# Fitting a nanobody to a DUF1499 protein

How do you cover a greasy patch of protein while satisfying the charges around it? That is the problem posed by our target, a DUF1499 domain-containing protein from Nitrospirota. Its loops offer leucines, with arginines and a glutamate close by.

Here is the target: MIRSLQPCPSSPNCVSTQASGQGHGILPYRYQKTLAEAKETLKTIVADLPRAKLVEEDGDYLHYEFTSLLLRFVDDVEFVFDDATRTIHFRSASRTGYSDLGVNRRRMEEIRVVVEGRL

And here is our starting nanobody: EVQLVESGGGVVQPGGSLRLSCAASGFTFSDYIMSWVRQAPGKGPEWVSSISGDGSDTLYADSVKGRFTISRDNSKNTLYLQMNSLRPEDTALYYCAKEGLFDDEIDYSSQGTLVTVSS

Computed backbone of the complex, before any changes:
């Protein structure tokens, strides 16, 4: 059973692989390894990122908080692994404010560059 | 090597204006959020303003909203802060900062540019 990611709000500070609204969509990650291997690889990569904190792990679901030092935002990054399609769905969103200056999208695209070829 | 060099500070009377510049080198300037941070004598650092990599979005501290304008010229690798209606409480050493997802760089050992607002 795959946990659903919450929809993005209207504000531009949210991206999701499952979003339907304009400006919120983003491509998921794909993996070729087992779920366990892909999950551990992703966790290892994210653990190396500054100011990332794992706050919940439940089966095929991961929830991280990222804190911006200068902007004082807390961003929530959630991953859901769909092993039937070997797909990692995710949502990256700021808790407060309207604009994130593009941080949530850029975060997930930078992570994509690092995980490419390792999943 | 990342280098950020601030200039444009000076002594002005209350109500006056100054324009600060920050010359950047050693990184792909347009990829990064850039920020201004200030530090008044005897106080900790205070975030002033940030601008997205392409310049399309900006954020300001409440204390400077409506008076300061952040901008960038990506063809010249230069960040700007137009400061209008200056007040004595704006007196501070002003630094620019490169802010990315994984690189929050403020170098307080660098020169900075001093703004003094005094009658």

No experiment stands behind what follows: structures and binding outcomes alike are predictions. A script chooses the edits, and we compare each variant with the parent, the best design so far. Numbering runs sequentially along each chain.

At the start, binder I33, S52, D57 and L59 gather around target L101, while binder W47, E99 and I106 meet target L70. The binder's third recognition loop, CDR3, has its own L101, which rests on a target helix.

## 1. F to R at position 102

This edit is predicted to compromise affinity. In the parent's CDR3, F102 lies against target L49, P50 and E110. Arginine could in principle pair with the glutamate, but it sacrifices an aromatic surface, and this variant finds no reliable placement.

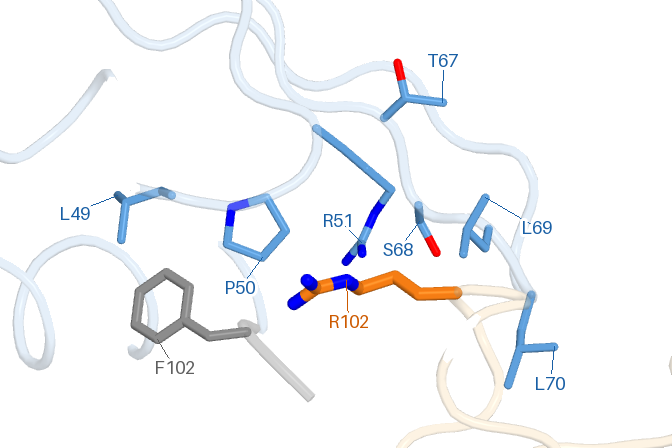
F to R at position 102, overlaid on the parent's pose near target L49, P50 and R51, with the old side chain gray, the new one orange and target residues blue. In every panel, a dashed line is a polar contact in that particular model; the text follows the consensus of the predictions, so the two can differ.

## 2. I to L at position 106

Modelled with the target, this variant seems about as good a binder. Isoleucine touches target L70, and leucine also reaches L69. Hydrogen bonds appear elsewhere, but binder D104 loses its salt bridge to target R51. Perhaps these changes cancel. We keep the parent.

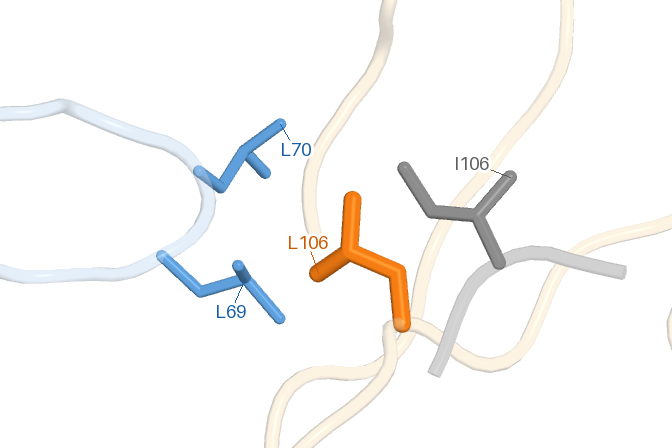
I to L at position 106, beside target L69 and L70.

## 3. S to N at position 52, L to D at position 59

In a word, the prediction is worse. Both original residues, in the CDR2 region, touch target L101. Putting a carboxylate beside that leucine is plausibly costly, but the new pose is uncertain and we cannot separate the edits.

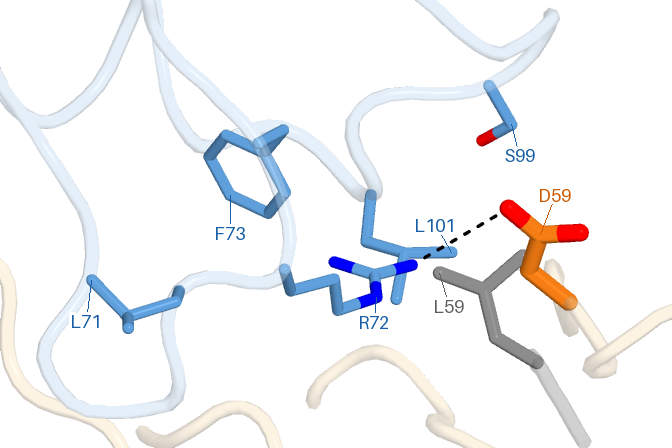
L to D at position 59, near target F73, S99 and L101.

## 4. D to L at position 57

This sequence is expected to bind more loosely. Binder D57 leans on target L101 and hydrogen-bonds to target S99. Leucine cannot make that bond, though without a dependable pose, lost polarity is only a possible explanation.

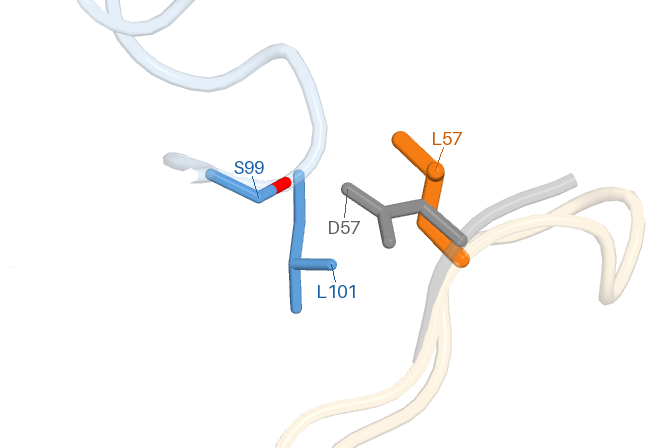
D to L at position 57, near target S99 and L101.

## 5. D to P at position 104

The computed verdict is a loss. Binder D104 pairs with target R51, and proline both removes the charge and restricts the CDR3 backbone. Either could matter; the model does not settle where this variant sits.

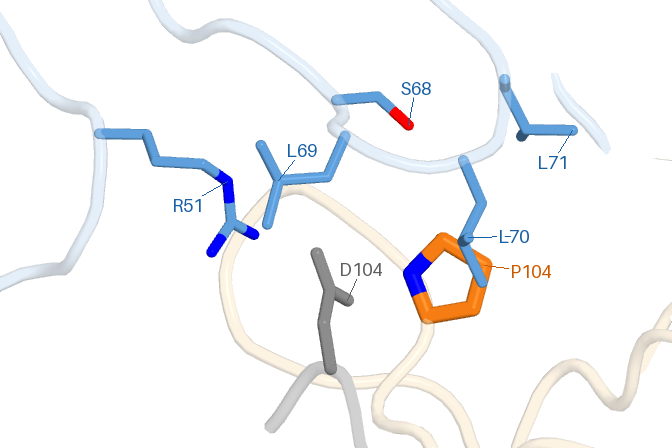
D to P at position 104, overlaid on the parent's pose near target R51, L69 and L70.

## 6. D to Y at position 57, T to M at position 58

These edits reduce predicted affinity. A bulky ring replaces the binder's hydrogen-bond partner for target S99, while methionine replaces a threonine that only grazes target L101. I suspect crowding, but have no trustworthy pose to confirm it.

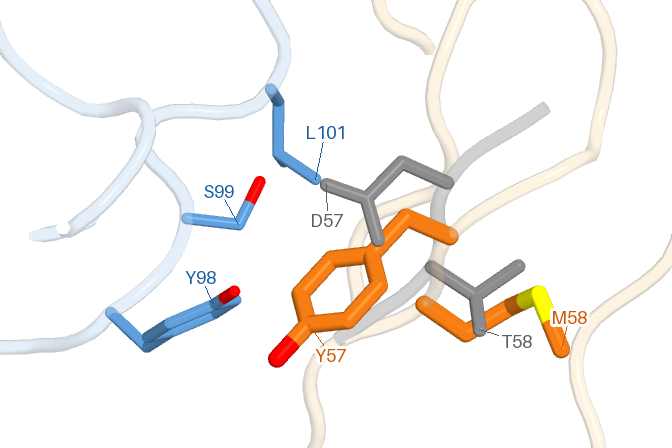
D to Y at position 57 and T to M at position 58, near target Y98, S99 and L101.

## 7. D to N at position 57, F to M at position 102

In the model, this looks like a far weaker binder. We give up a charge beside target S99 and a rigid ring against target L49 and P50. No clear arrangement emerges, and either edit could be responsible.

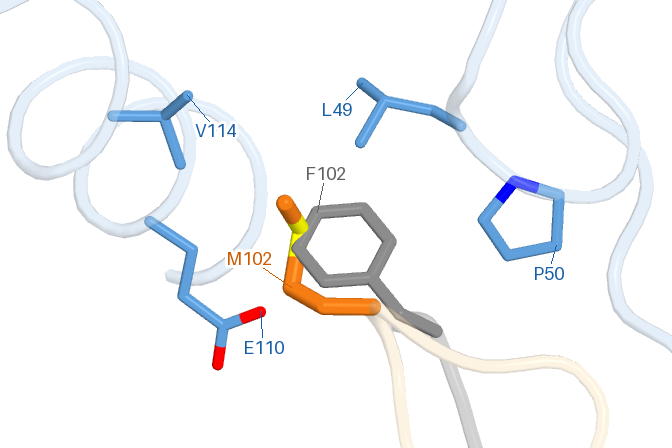
F to M at position 102, near target L49, P50, E110 and V114.

## 8. S to Y at position 50, S to G at position 52

I would sum up this prediction as far worse. Binder S50 just brushes target L71 and L101, and binder S52 touches the latter. There may be no room for tyrosine, but the pose is unresolved and neither edit is isolated here.

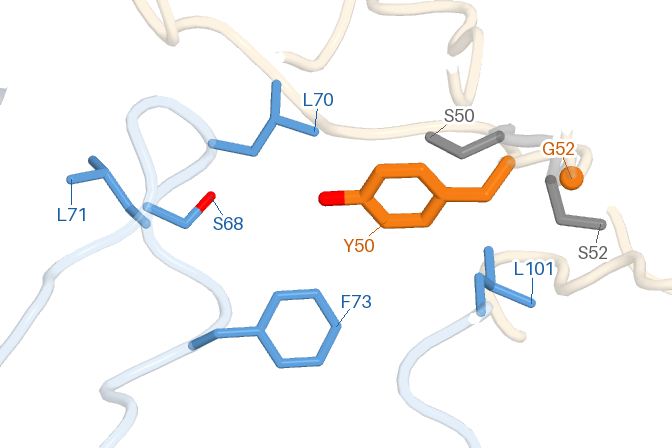
S to Y at position 50 and S to G at position 52, near target L70, L71 and L101.

## 9. G to E at position 55, I to L at position 106

This sequence is predicted to bind about as tightly as the parent. Binder position 55 makes no lasting contact either way. Binder L106 again adds target L69, while target R51 switches its salt bridge from binder D104 to E99. The rearrangement brings no clear benefit, so the starting design remains our parent.

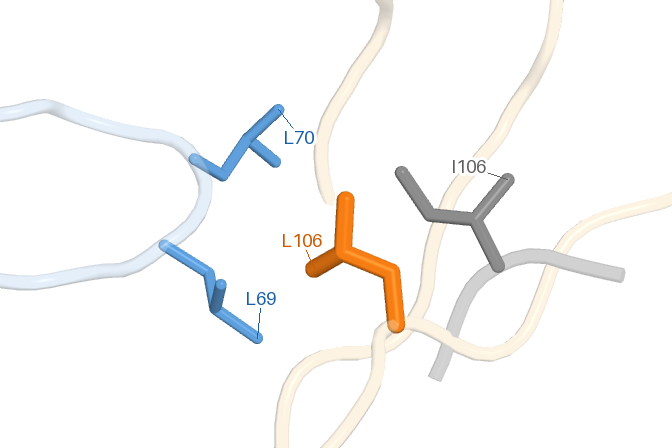
I to L at position 106, with target L69 and L70.

## 10. D to Q at position 31, S to V at position 52

Here the predicted verdict is a loss. Binder D31, in CDR1, has a backbone hydrogen bond to target R106. Glutamine could keep that, but drops the complementary charge, and valine adds branching beside target L101. With the placement unclear, both remain suspects.

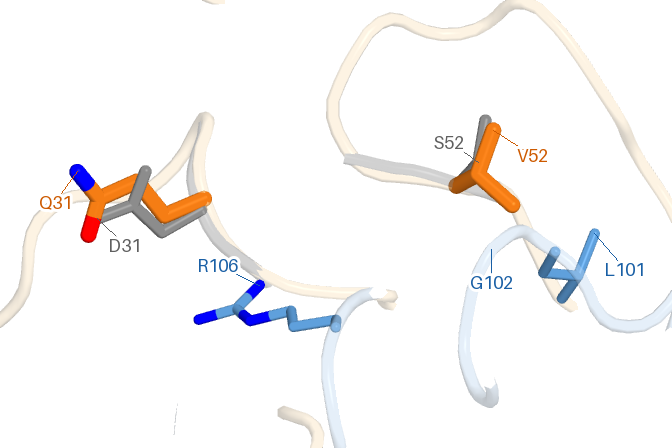
D to Q at position 31 and S to V at position 52, overlaid on the parent's pose near target L101, G102 and R106.

## 11. D to E at position 57

This edit leaves predicted affinity about the same. Glutamate preserves the hydrogen bond to target S99 and the contact with target L101. Since leucine fares worse, an acidic side chain seems to suit this position, with some latitude in length. We keep aspartate.

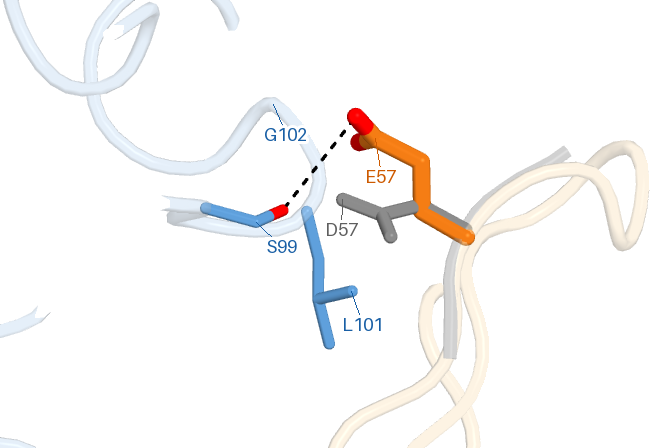
D to E at position 57, near target S99, L101 and G102.

## 12. G to Y at position 53, F to R at position 102

Modelled in the complex, this appears to be a far stronger binder. Binder G53 has no stable contact, whereas Y53 lies against target R106. Binder R102 keeps target L49, gives up P50, and engages E110 through a salt bridge and a hydrogen bond to its backbone.

Elsewhere, binder D31 gains a salt bridge to target R106, and binder E99 bonds to the backbone of target L69. Binder D104 releases target R51, and binder L101 leaves target V103.

Remember that R102 alone is a predicted loss. Adding Y53 reverses that, perhaps by steadying a pose in which the arginine can pair. We have no variant with Y53 alone. Both edits enter the new parent.

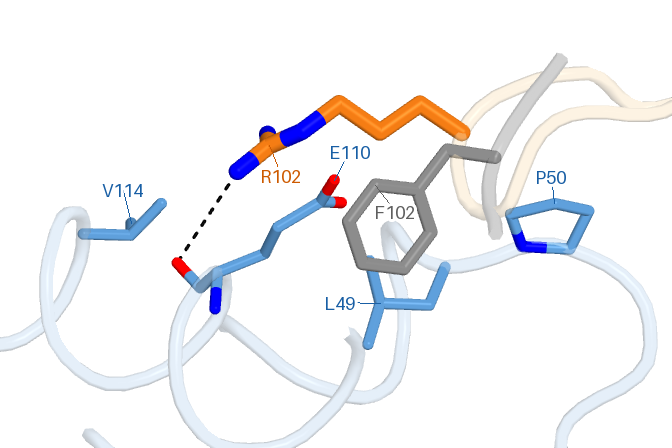
F to R at position 102, near target L49, P50, E110 and V114.

## 13. S to G at position 30, R to L at position 102

The word for this prediction is worse. Binder position 30 only skims target R106, before and after. Binder L102 still touches target L49 and E110 but loses the salt bridge and hydrogen bond. That probably outweighs the new packing elsewhere, although glycine may contribute to the loss.

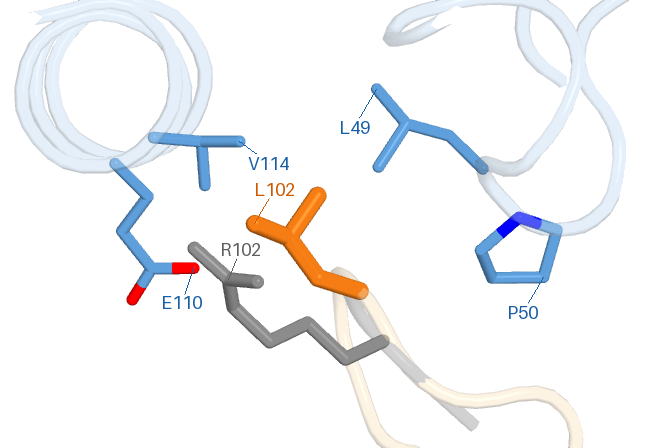
R to L at position 102, near target L49, P50, E110 and V114.

## 14. Y to F at position 53, I to Y at position 106

We expect this sequence to bind more loosely. Binder F53 keeps target R106 and adds V103, while binder Y106 touches target L69 and L70, as isoleucine does in this parent. The contacts do not explain the result.

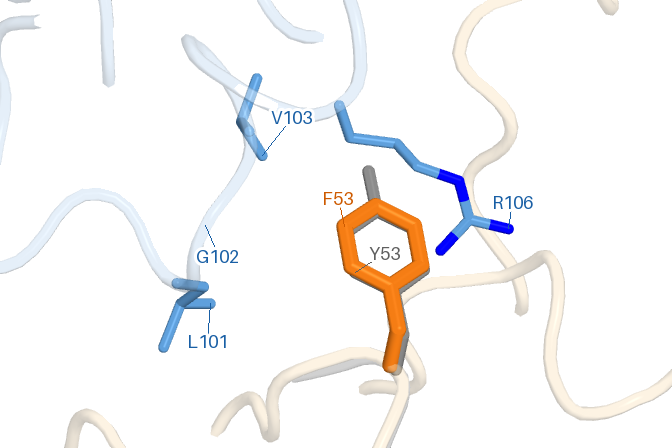
Y to F at position 53, near target G102, V103 and R106.

## 15. L to K at position 59, E to Q at position 99

The computed verdict is a large loss. In the parent, L59 sits against target F73 and L101, and E99 hydrogen-bonds to the backbone of target L69 and L70. Lysine brings charge to a greasy patch, and glutamine is a weaker hydrogen-bond acceptor. Either might explain why no convincing pose emerges.

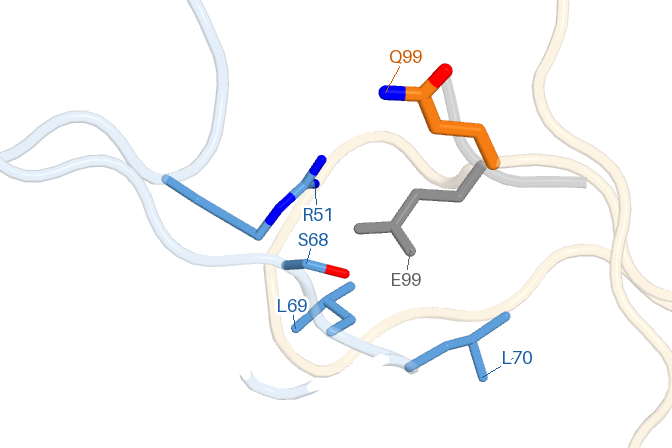
E to Q at position 99, overlaid on the parent's pose near target R51, L69 and L70.

## 16. S to G at position 52

This edit boosts predicted affinity. Serine rests against target L101, glycine hardly reaches it, and binder D57 loses its hydrogen bond to target S99. Lost contacts do not explain a gain; perhaps glycine lets CDR2 settle more comfortably. This casts suspicion on Y50 in variant 8, although that parent is different. We carry G52 forward.

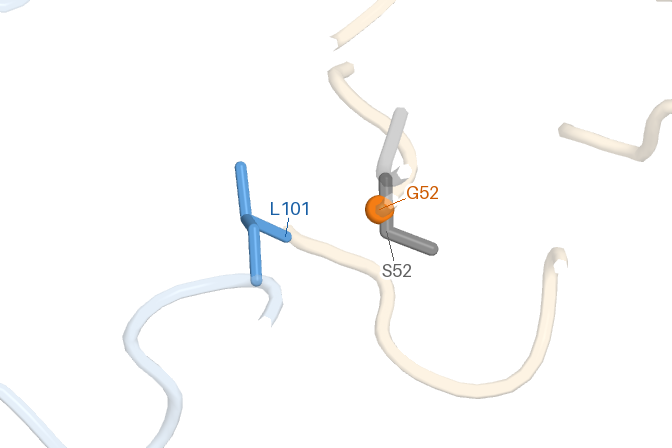
S to G at position 52, beside target L101.

## What this target wants

Our best design is variant 16: EVQLVESGGGVVQPGGSLRLSCAASGFTFSDYIMSWVRQAPGKGPEWVSSIGYDGSDTLYADSVKGRFTISRDNSKNTLYLQMNSLRPEDTALYYCAKEGLRDDEIDYSSQGTLVTVSS

It carries G52, Y53 and R102 and is predicted to bind far better than the start, with moderate confidence in the modelled interface.

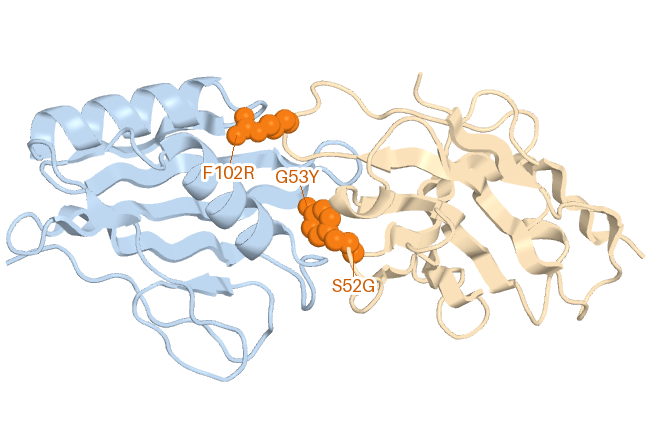
The whole final complex, with the target pale blue, the binder pale orange and side chains that differ from the start as orange spheres.

Along the target helix, the predictions favor binder Y53 and an acidic D31 around target R106, together with binder R102 against target E110. The binder's L101 adds nonpolar packing there.

At the target loops, they favor hydrophobic cover: binder I33 and L59 on target L101, and binder V37, W47 and I106 around target L70. Binder E99 supplies an acceptor for the target backbone. Position 57 does best with an acid, and position 52, in the improved parent, with glycine.

They discourage R102 without Y53, leucine at 57 and proline at 104. Charge at binder position 59 and added bulk at 50 or 52 also look unfavorable, though that evidence comes only from paired edits.